# Reshaping a nanobody against a prolyl isomerase

The target is a peptidyl-prolyl cis-trans isomerase from Protacanthopterygii, a group of fishes. Such enzymes speed rotation about the peptide bond that precedes proline.

Target sequence: MADAEDEKLPSGWEKRMSRSSSRVYYFNHITNASQWERPVGSGDGSGEPDKVRCSHLLVKHSQSRRPSSWREENITRSKEEALDLIQKYIEQMQSGEEEFEALASQFSDCSSARNGGDLGLFGRGQMQKPFEDASFALKVGDMSGPVFTDSGVHVILRTG

The binder is a 115-residue nanobody, starting from: EVQLVESGGGLVQTGDSLRLSCAASGSDFSRLDLAWFRQAPGKQRELVARVNRRGITDYADFAKVRFTISRDTAKQTVYLQMSSLRPEDTAVYYCAVLEGPRIYWGQGTQVTVSS

Modelled complex:
């Protein structure tokens, strides 16, 4: 809700308080991304594009639609463990320790790992809804937080 | 590339049953995860039911009692058996293949339920 601000936050964003540091931060409930800096809007653009280009890193778990990948024939990790792995990868990328393409190539349970996680261009209607909504809510160059689909837990990077 | 062709839609009355069929070709059917979605006018497309390659099914809450998804590998076809149809079931029904985050769609078949 945007009732206490002089200016509205961009779509999906809300202000929150960090328990550990007592600092204000910002959270997007569509992408699950968090940041300390107040998010800026998309400027005076006309609206969302017809297509976006994204990469992703997928960690599957025992409850995934198909708990198997090129990395592992029988995936037994829990959904919670998959989320923990995704959170770890996000932290490594945010710190600059690792690059998205490198982590996706090594650790993604999706066949797109062969191409650094790149899924190419897609429009609405071509991905599962939570993945689609997060992808279209990201700015070029931005990364999501953890995104859940029946495939597993994803982190998404918008590249175009 | 997988190709999906739906059939079996039409105009029916409240309380009727209807079976939708979706023939899949261009890929090994035994390796497909299949689903039915529907889209009513002015609404977002929504999952109705899905069946993975092992035959495990999952249903939207509105479909659990009245709809049954099944697959027949010999005929390379996925079915949606709909019973006790209501006007609110009026929609275009789409067959789909699910692969990772990606969805591949058929063309859709119209189901119209009159009172």

Residues are numbered sequentially along each chain, without an antibody numbering scheme. The target's site includes basic loop residues (K60, R65, R66), a largely nonpolar patch (H56, L58, L119, M127, F131, H154) and polar residues such as Q126, Q128, D150 and S151. The nanobody meets it mainly through its CDR3 loop, including positions 98 to 103.

All structures and outcomes here come from modelling, and none has been checked by experiment. Each variant is compared with the reference, the best design so far.

## G100D

What happens when the binder's G100, in CDR3, becomes aspartate? The swap is computed to be favorable. Glycine offers only backbone hydrogen bonds, to the target's R65, Q128 and S151. Aspartate forms salt bridges with K60, R65 and R66, hydrogen-bonds to S151 and rests against L58. A negative charge plausibly suits this basic cluster, and the variant becomes the reference.

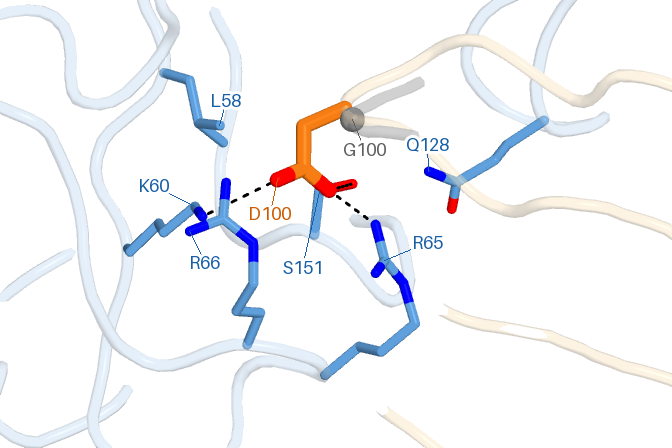
G100D near the target's K60, R65, R66 and S151, with the old side chain gray, the new one orange and target residues blue. Here and below, any dashes link polar atoms that lie close in one sampled model; some don't hold up in repeat predictions, and the text doesn't count them.

## P101L

How does leucine fare in place of the binder's P101? It is predicted to bind worse. Proline sits against the target's H56, L119, M127 and F131. Leucine keeps the last three and a backbone hydrogen bond with Q128, but loses H56, while the binder's D100 gives up its salt bridge to R65. The longer side chain may fit this hollow less well, and proline stays.

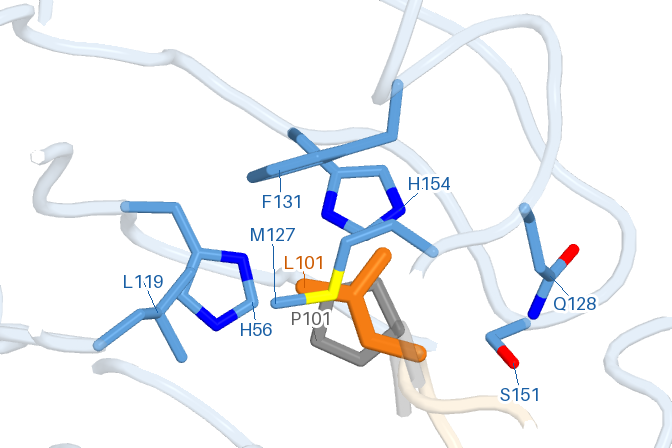
P101L among the target's H56, L119, M127 and F131.

## L98I

Can isoleucine stand in for L98, near the start of CDR3? This variant is far inferior by the score. Both isomers touch the target's R65, but isoleucine lacks leucine's backbone hydrogen bond to it, and the binder's E99 loses one to Q128. Branching next to the backbone may disturb the loop, so leucine is retained.

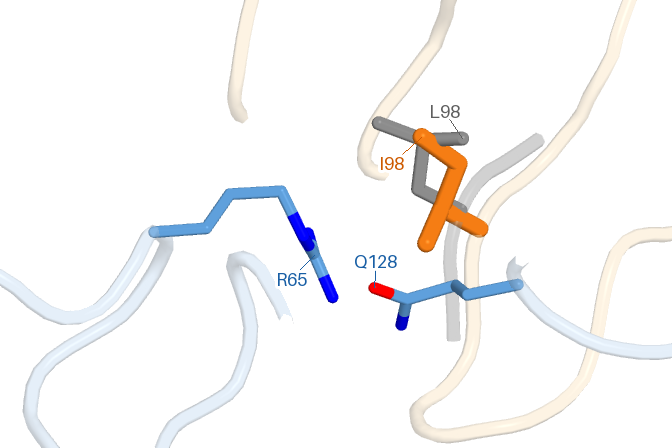
L98I beside the target's R65 and Q128.

## E99T/D100L

What if threonine and leucine replace both CDR3 acids? The pair is computed to be strongly unfavorable and is dropped. In the reference, E99 makes backbone hydrogen bonds to the target's R65 and Q128, and D100 engages the basic cluster. The variant has no reliable pose, so its contacts are unknown. Lost charge pairing is a reasonable suspect, though neither swap is isolated.

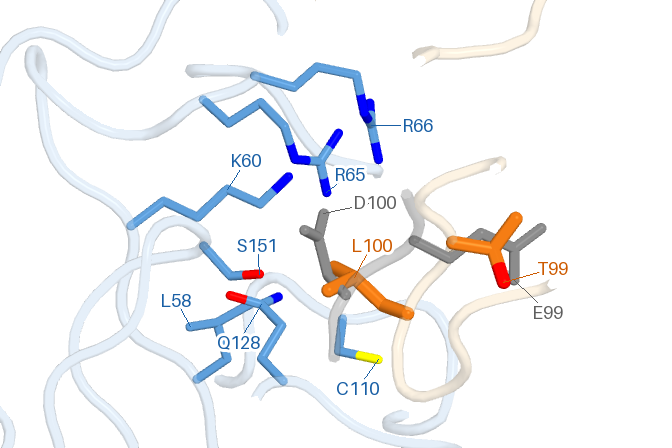
E99T/D100L laid onto the earlier design's pose, near the target's K60, R65, R66 and Q128.

## R102Y

And tyrosine for R102, further along the loop? Predicted binding is much worse. Like arginine, tyrosine hydrogen-bonds to the backbone of the target's L119 and lies against M127, and it adds packing on L119. The binder's E99 loses its bond to Q128, but the contacts hardly explain so large a drop. Arginine remains.

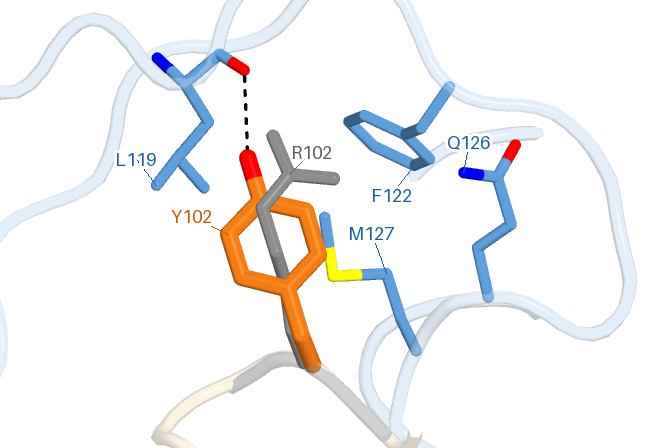
R102Y next to the target's L119 and M127.

## I103Y

What does tyrosine do at the binder's I103? It is computed to be highly unfavorable. Isoleucine nestles against the target's M127 and Q128 while its backbone pairs with that of Q126. The model cannot place the variant with confidence, so crowding by the ring is only a guess. The reference is unchanged.

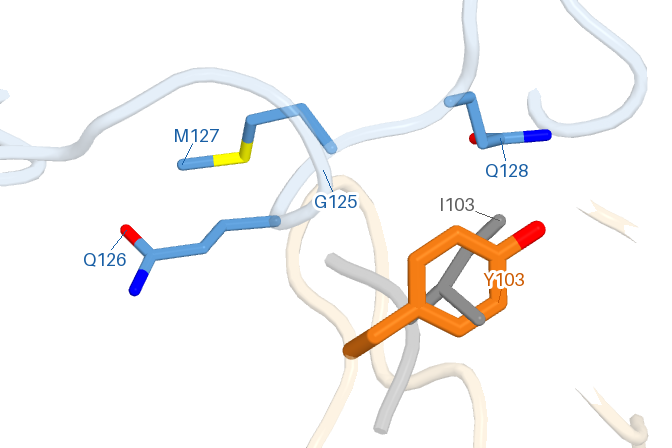
I103Y by the target's Q126, M127 and Q128.

## N52T/P101V

How does threonine at 52 in CDR2 combine with valine at 101 in CDR3? Together they are superior by the score, and both are carried forward. N52 only grazes the target's R65, whereas threonine packs against it. Valine keeps proline's contacts and adds H154, suggesting that a compact side chain suits the hollow.

The binder's D100 also shifts, losing its R65 salt bridge and gaining backbone bonds to Q128 and S151. The same shift accompanies P101L, so it cannot alone explain the gain, and neither swap can take sole credit.

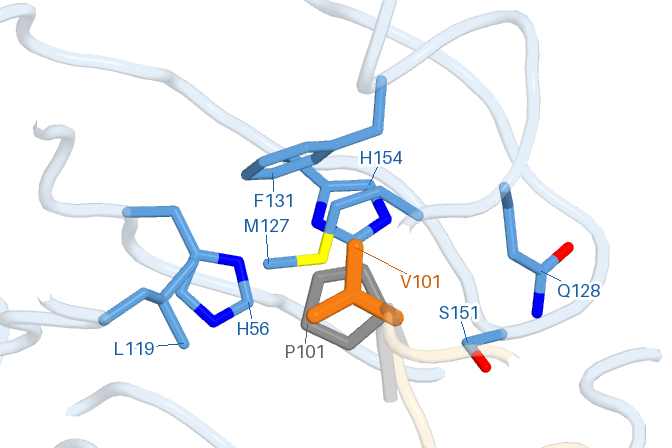
The P101V swap amid the target's H56, L119, M127, F131 and H154.

## L98F

What about phenylalanine at the binder's position 98? The variant is predicted to bind far worse and is set aside. The ring touches the target's R65, but the backbone hydrogen bonds to R65 from binder positions 98 and 99 disappear. In CDR2, T52 comes off R65 and R50 stops packing on the target's D150, as though the extra bulk displaces its neighbors.

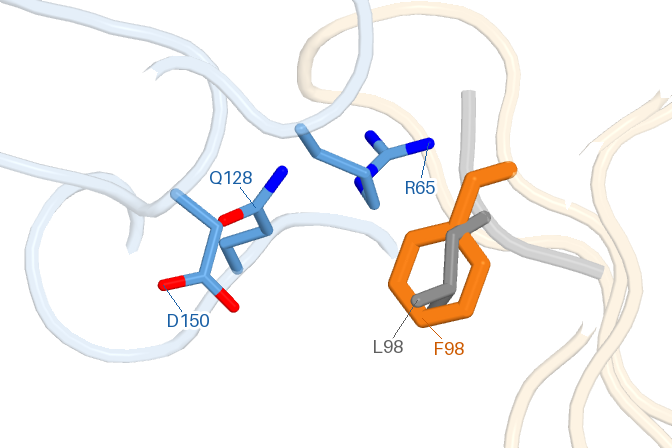
L98F with the target's R65, Q128 and D150.

## L98D

With the target's R65 so close, how does aspartate do at 98? By the score it is much inferior. It forms a salt bridge with R65 and preserves the backbone bond, yet leucine's packing on R65 is gone, as is that of the binder's D33 and T52. The ion pair apparently cannot replace this snug fit, and L98 stays.

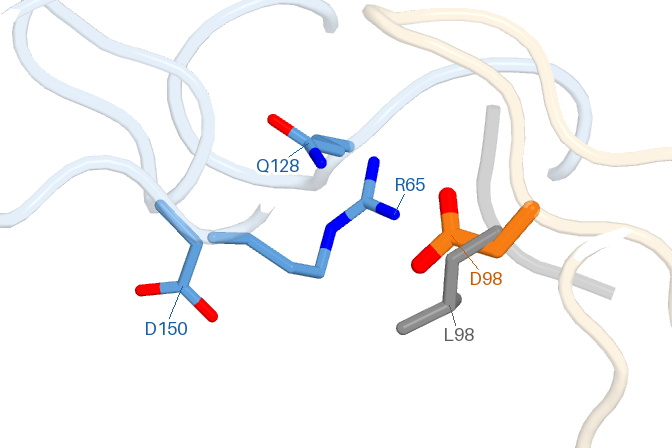
L98D alongside the target's R65, Q128 and D150.

## L98N

Is neutral asparagine any different there? It too is computed to be very unfavorable and is not kept. The backbone bond to the target's R65 survives, but neither position 98 nor the binder's T52 packs on R65 any longer. Taken with isoleucine, phenylalanine and aspartate, this suggests that both leucine's shape and its nonpolar surface matter.

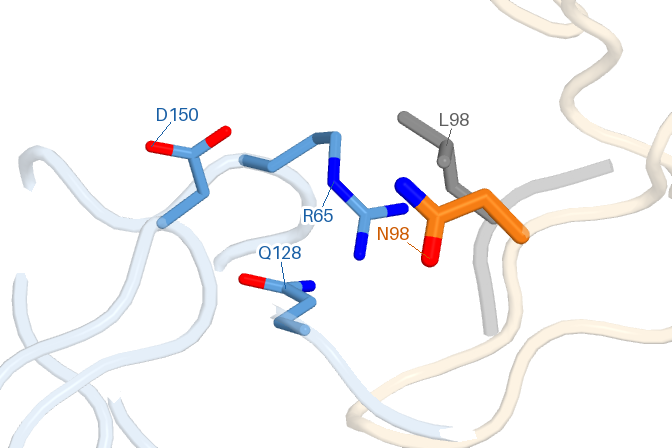
L98N close to the target's R65, Q128 and D150.

## R50Y

What follows from tyrosine at R50 in CDR2? Predicted binding is about the same. Arginine forms a salt bridge with the target's D150 but sits near the like charge of R65. Tyrosine gives up both and leans on R65 instead. The gains and losses may cancel, and the reference keeps R50.

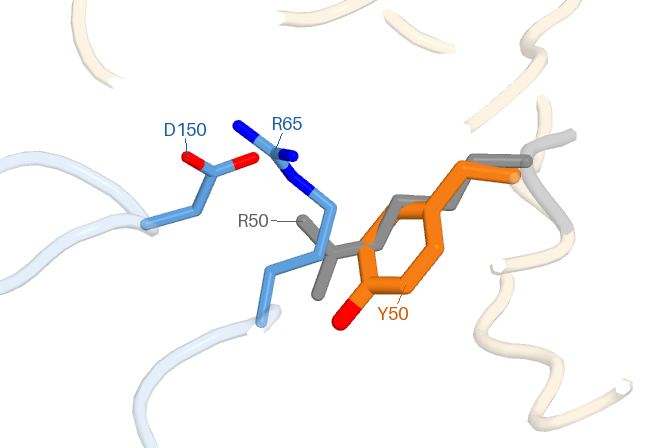
R50Y near the target's R65 and D150.

## D100G/V101P

What if CDR3 returns to its starting sequence while T52 remains? The variant is far inferior by the score, so D100 and V101 stay. Glycine makes backbone bonds but cannot supply aspartate's salt bridge to the target's K60 or its contact with L58. Proline misses L119, and the binder's T52 leaves R65. This agrees with the G100D result, although the two reversions are not separated here.

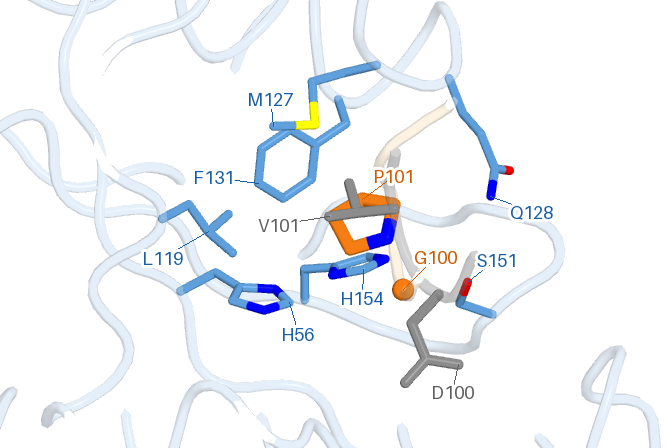
D100G/V101P with the target's H56, L119, M127, Q128, F131 and S151.

## R53Y

How does tyrosine compare with R53 in CDR2? It is predicted to bind better and joins the reference. Arginine lies against the target's R66, putting two positive charges together. Tyrosine keeps the packing without the charge, and R66 gains a salt bridge from the binder's D33 and a backbone hydrogen bond from its R31. Relief of repulsion probably lets CDR1 engage.

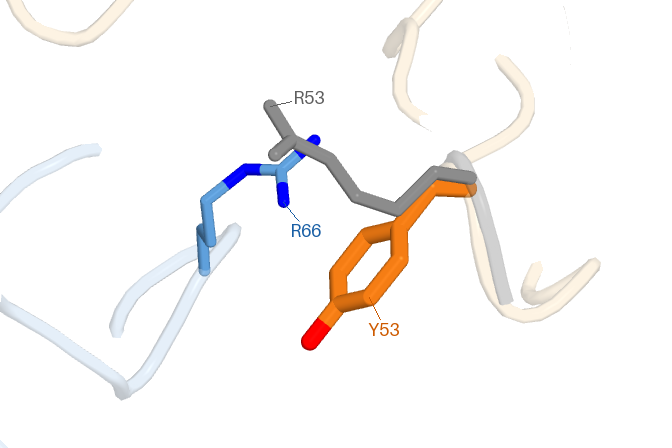
R53Y against the target's R66.

## I103D

What does an acid bring to the binder's position 103? The computed effect is strongly unfavorable. Aspartate keeps the backbone pairing with the target's Q126 and forms a salt bridge with R65, but loses isoleucine's packing on M127 and Q128. The binder's D33 also loses its own bridge to R65, so one ion pair seems merely to replace another. Isoleucine is retained.

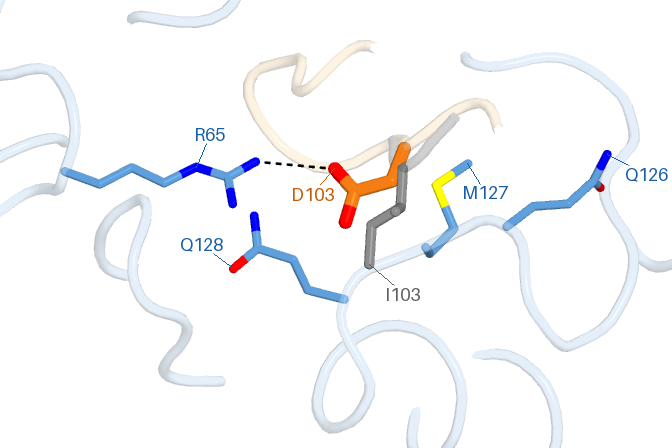
I103D near the target's R65, Q126, M127 and Q128.

## V101H/I103V

How do histidine at 101 and valine at 103 work together in CDR3? They are predicted to bind worse and are not adopted. Histidine holds the target's L119 and M127 but loses H56, F131 and H154. The shorter valine no longer reaches M127, and the binder's R102 loses its bond to the L119 backbone. Poorer packing is a likely cause, and either swap could be responsible.

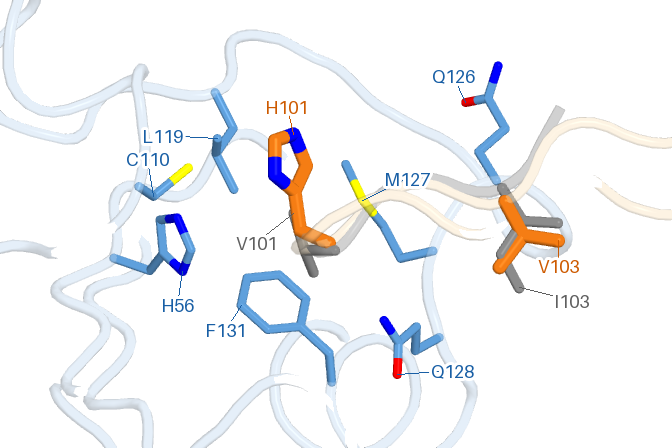
V101H/I103V among the target's H56, L119, M127, Q128 and F131.

## What this target wants

The best design overall carries N52T/R53Y/G100D/P101V. It is predicted to bind far better than the starting nanobody, with a confidently modelled interface.

Final sequence: EVQLVESGGGLVQTGDSLRLSCAASGSDFSRLDLAWFRQAPGKQRELVARVTYRGITDYADFAKVRFTISRDTAKQTVYLQMSSLRPEDTAVYYCAVLEDVRIYWGQGTQVTVSS

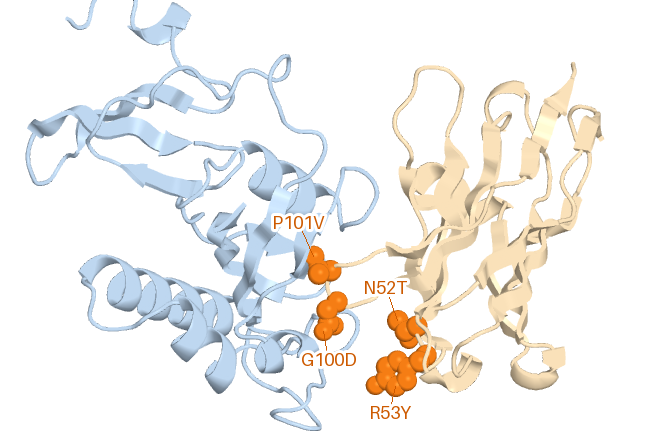
The whole final complex, with the target pale blue, the binder pale orange and the side chains that differ from the start as orange spheres.

The predictions favor an interface carried by CDR3. They point to leucine at 98 against the target's R65, aspartate at 100 facing K60, and a compact nonpolar residue such as valine at 101, in the hollow lined by H56, L119, M127, F131 and H154. Arginine at 102 and isoleucine at 103 are preferred along M127, with the binder's backbone bonded to the target's Q126 and Q128.

In CDR2, the models favor tyrosine over arginine at 53, beside the target's R66, where the binder's D33 supplies a complementary charge. Threonine at 52 packs on R65 but is never tested alone, and position 50 accepts arginine or tyrosine.

The predictions argue against bulkier residues at 101, aromatic rings at 98, 102 or 103, and removing the acid at 100. They also discourage trading nonpolar packing for a salt bridge: even on this basic site, aspartate is unfavorable at both 98 and 103.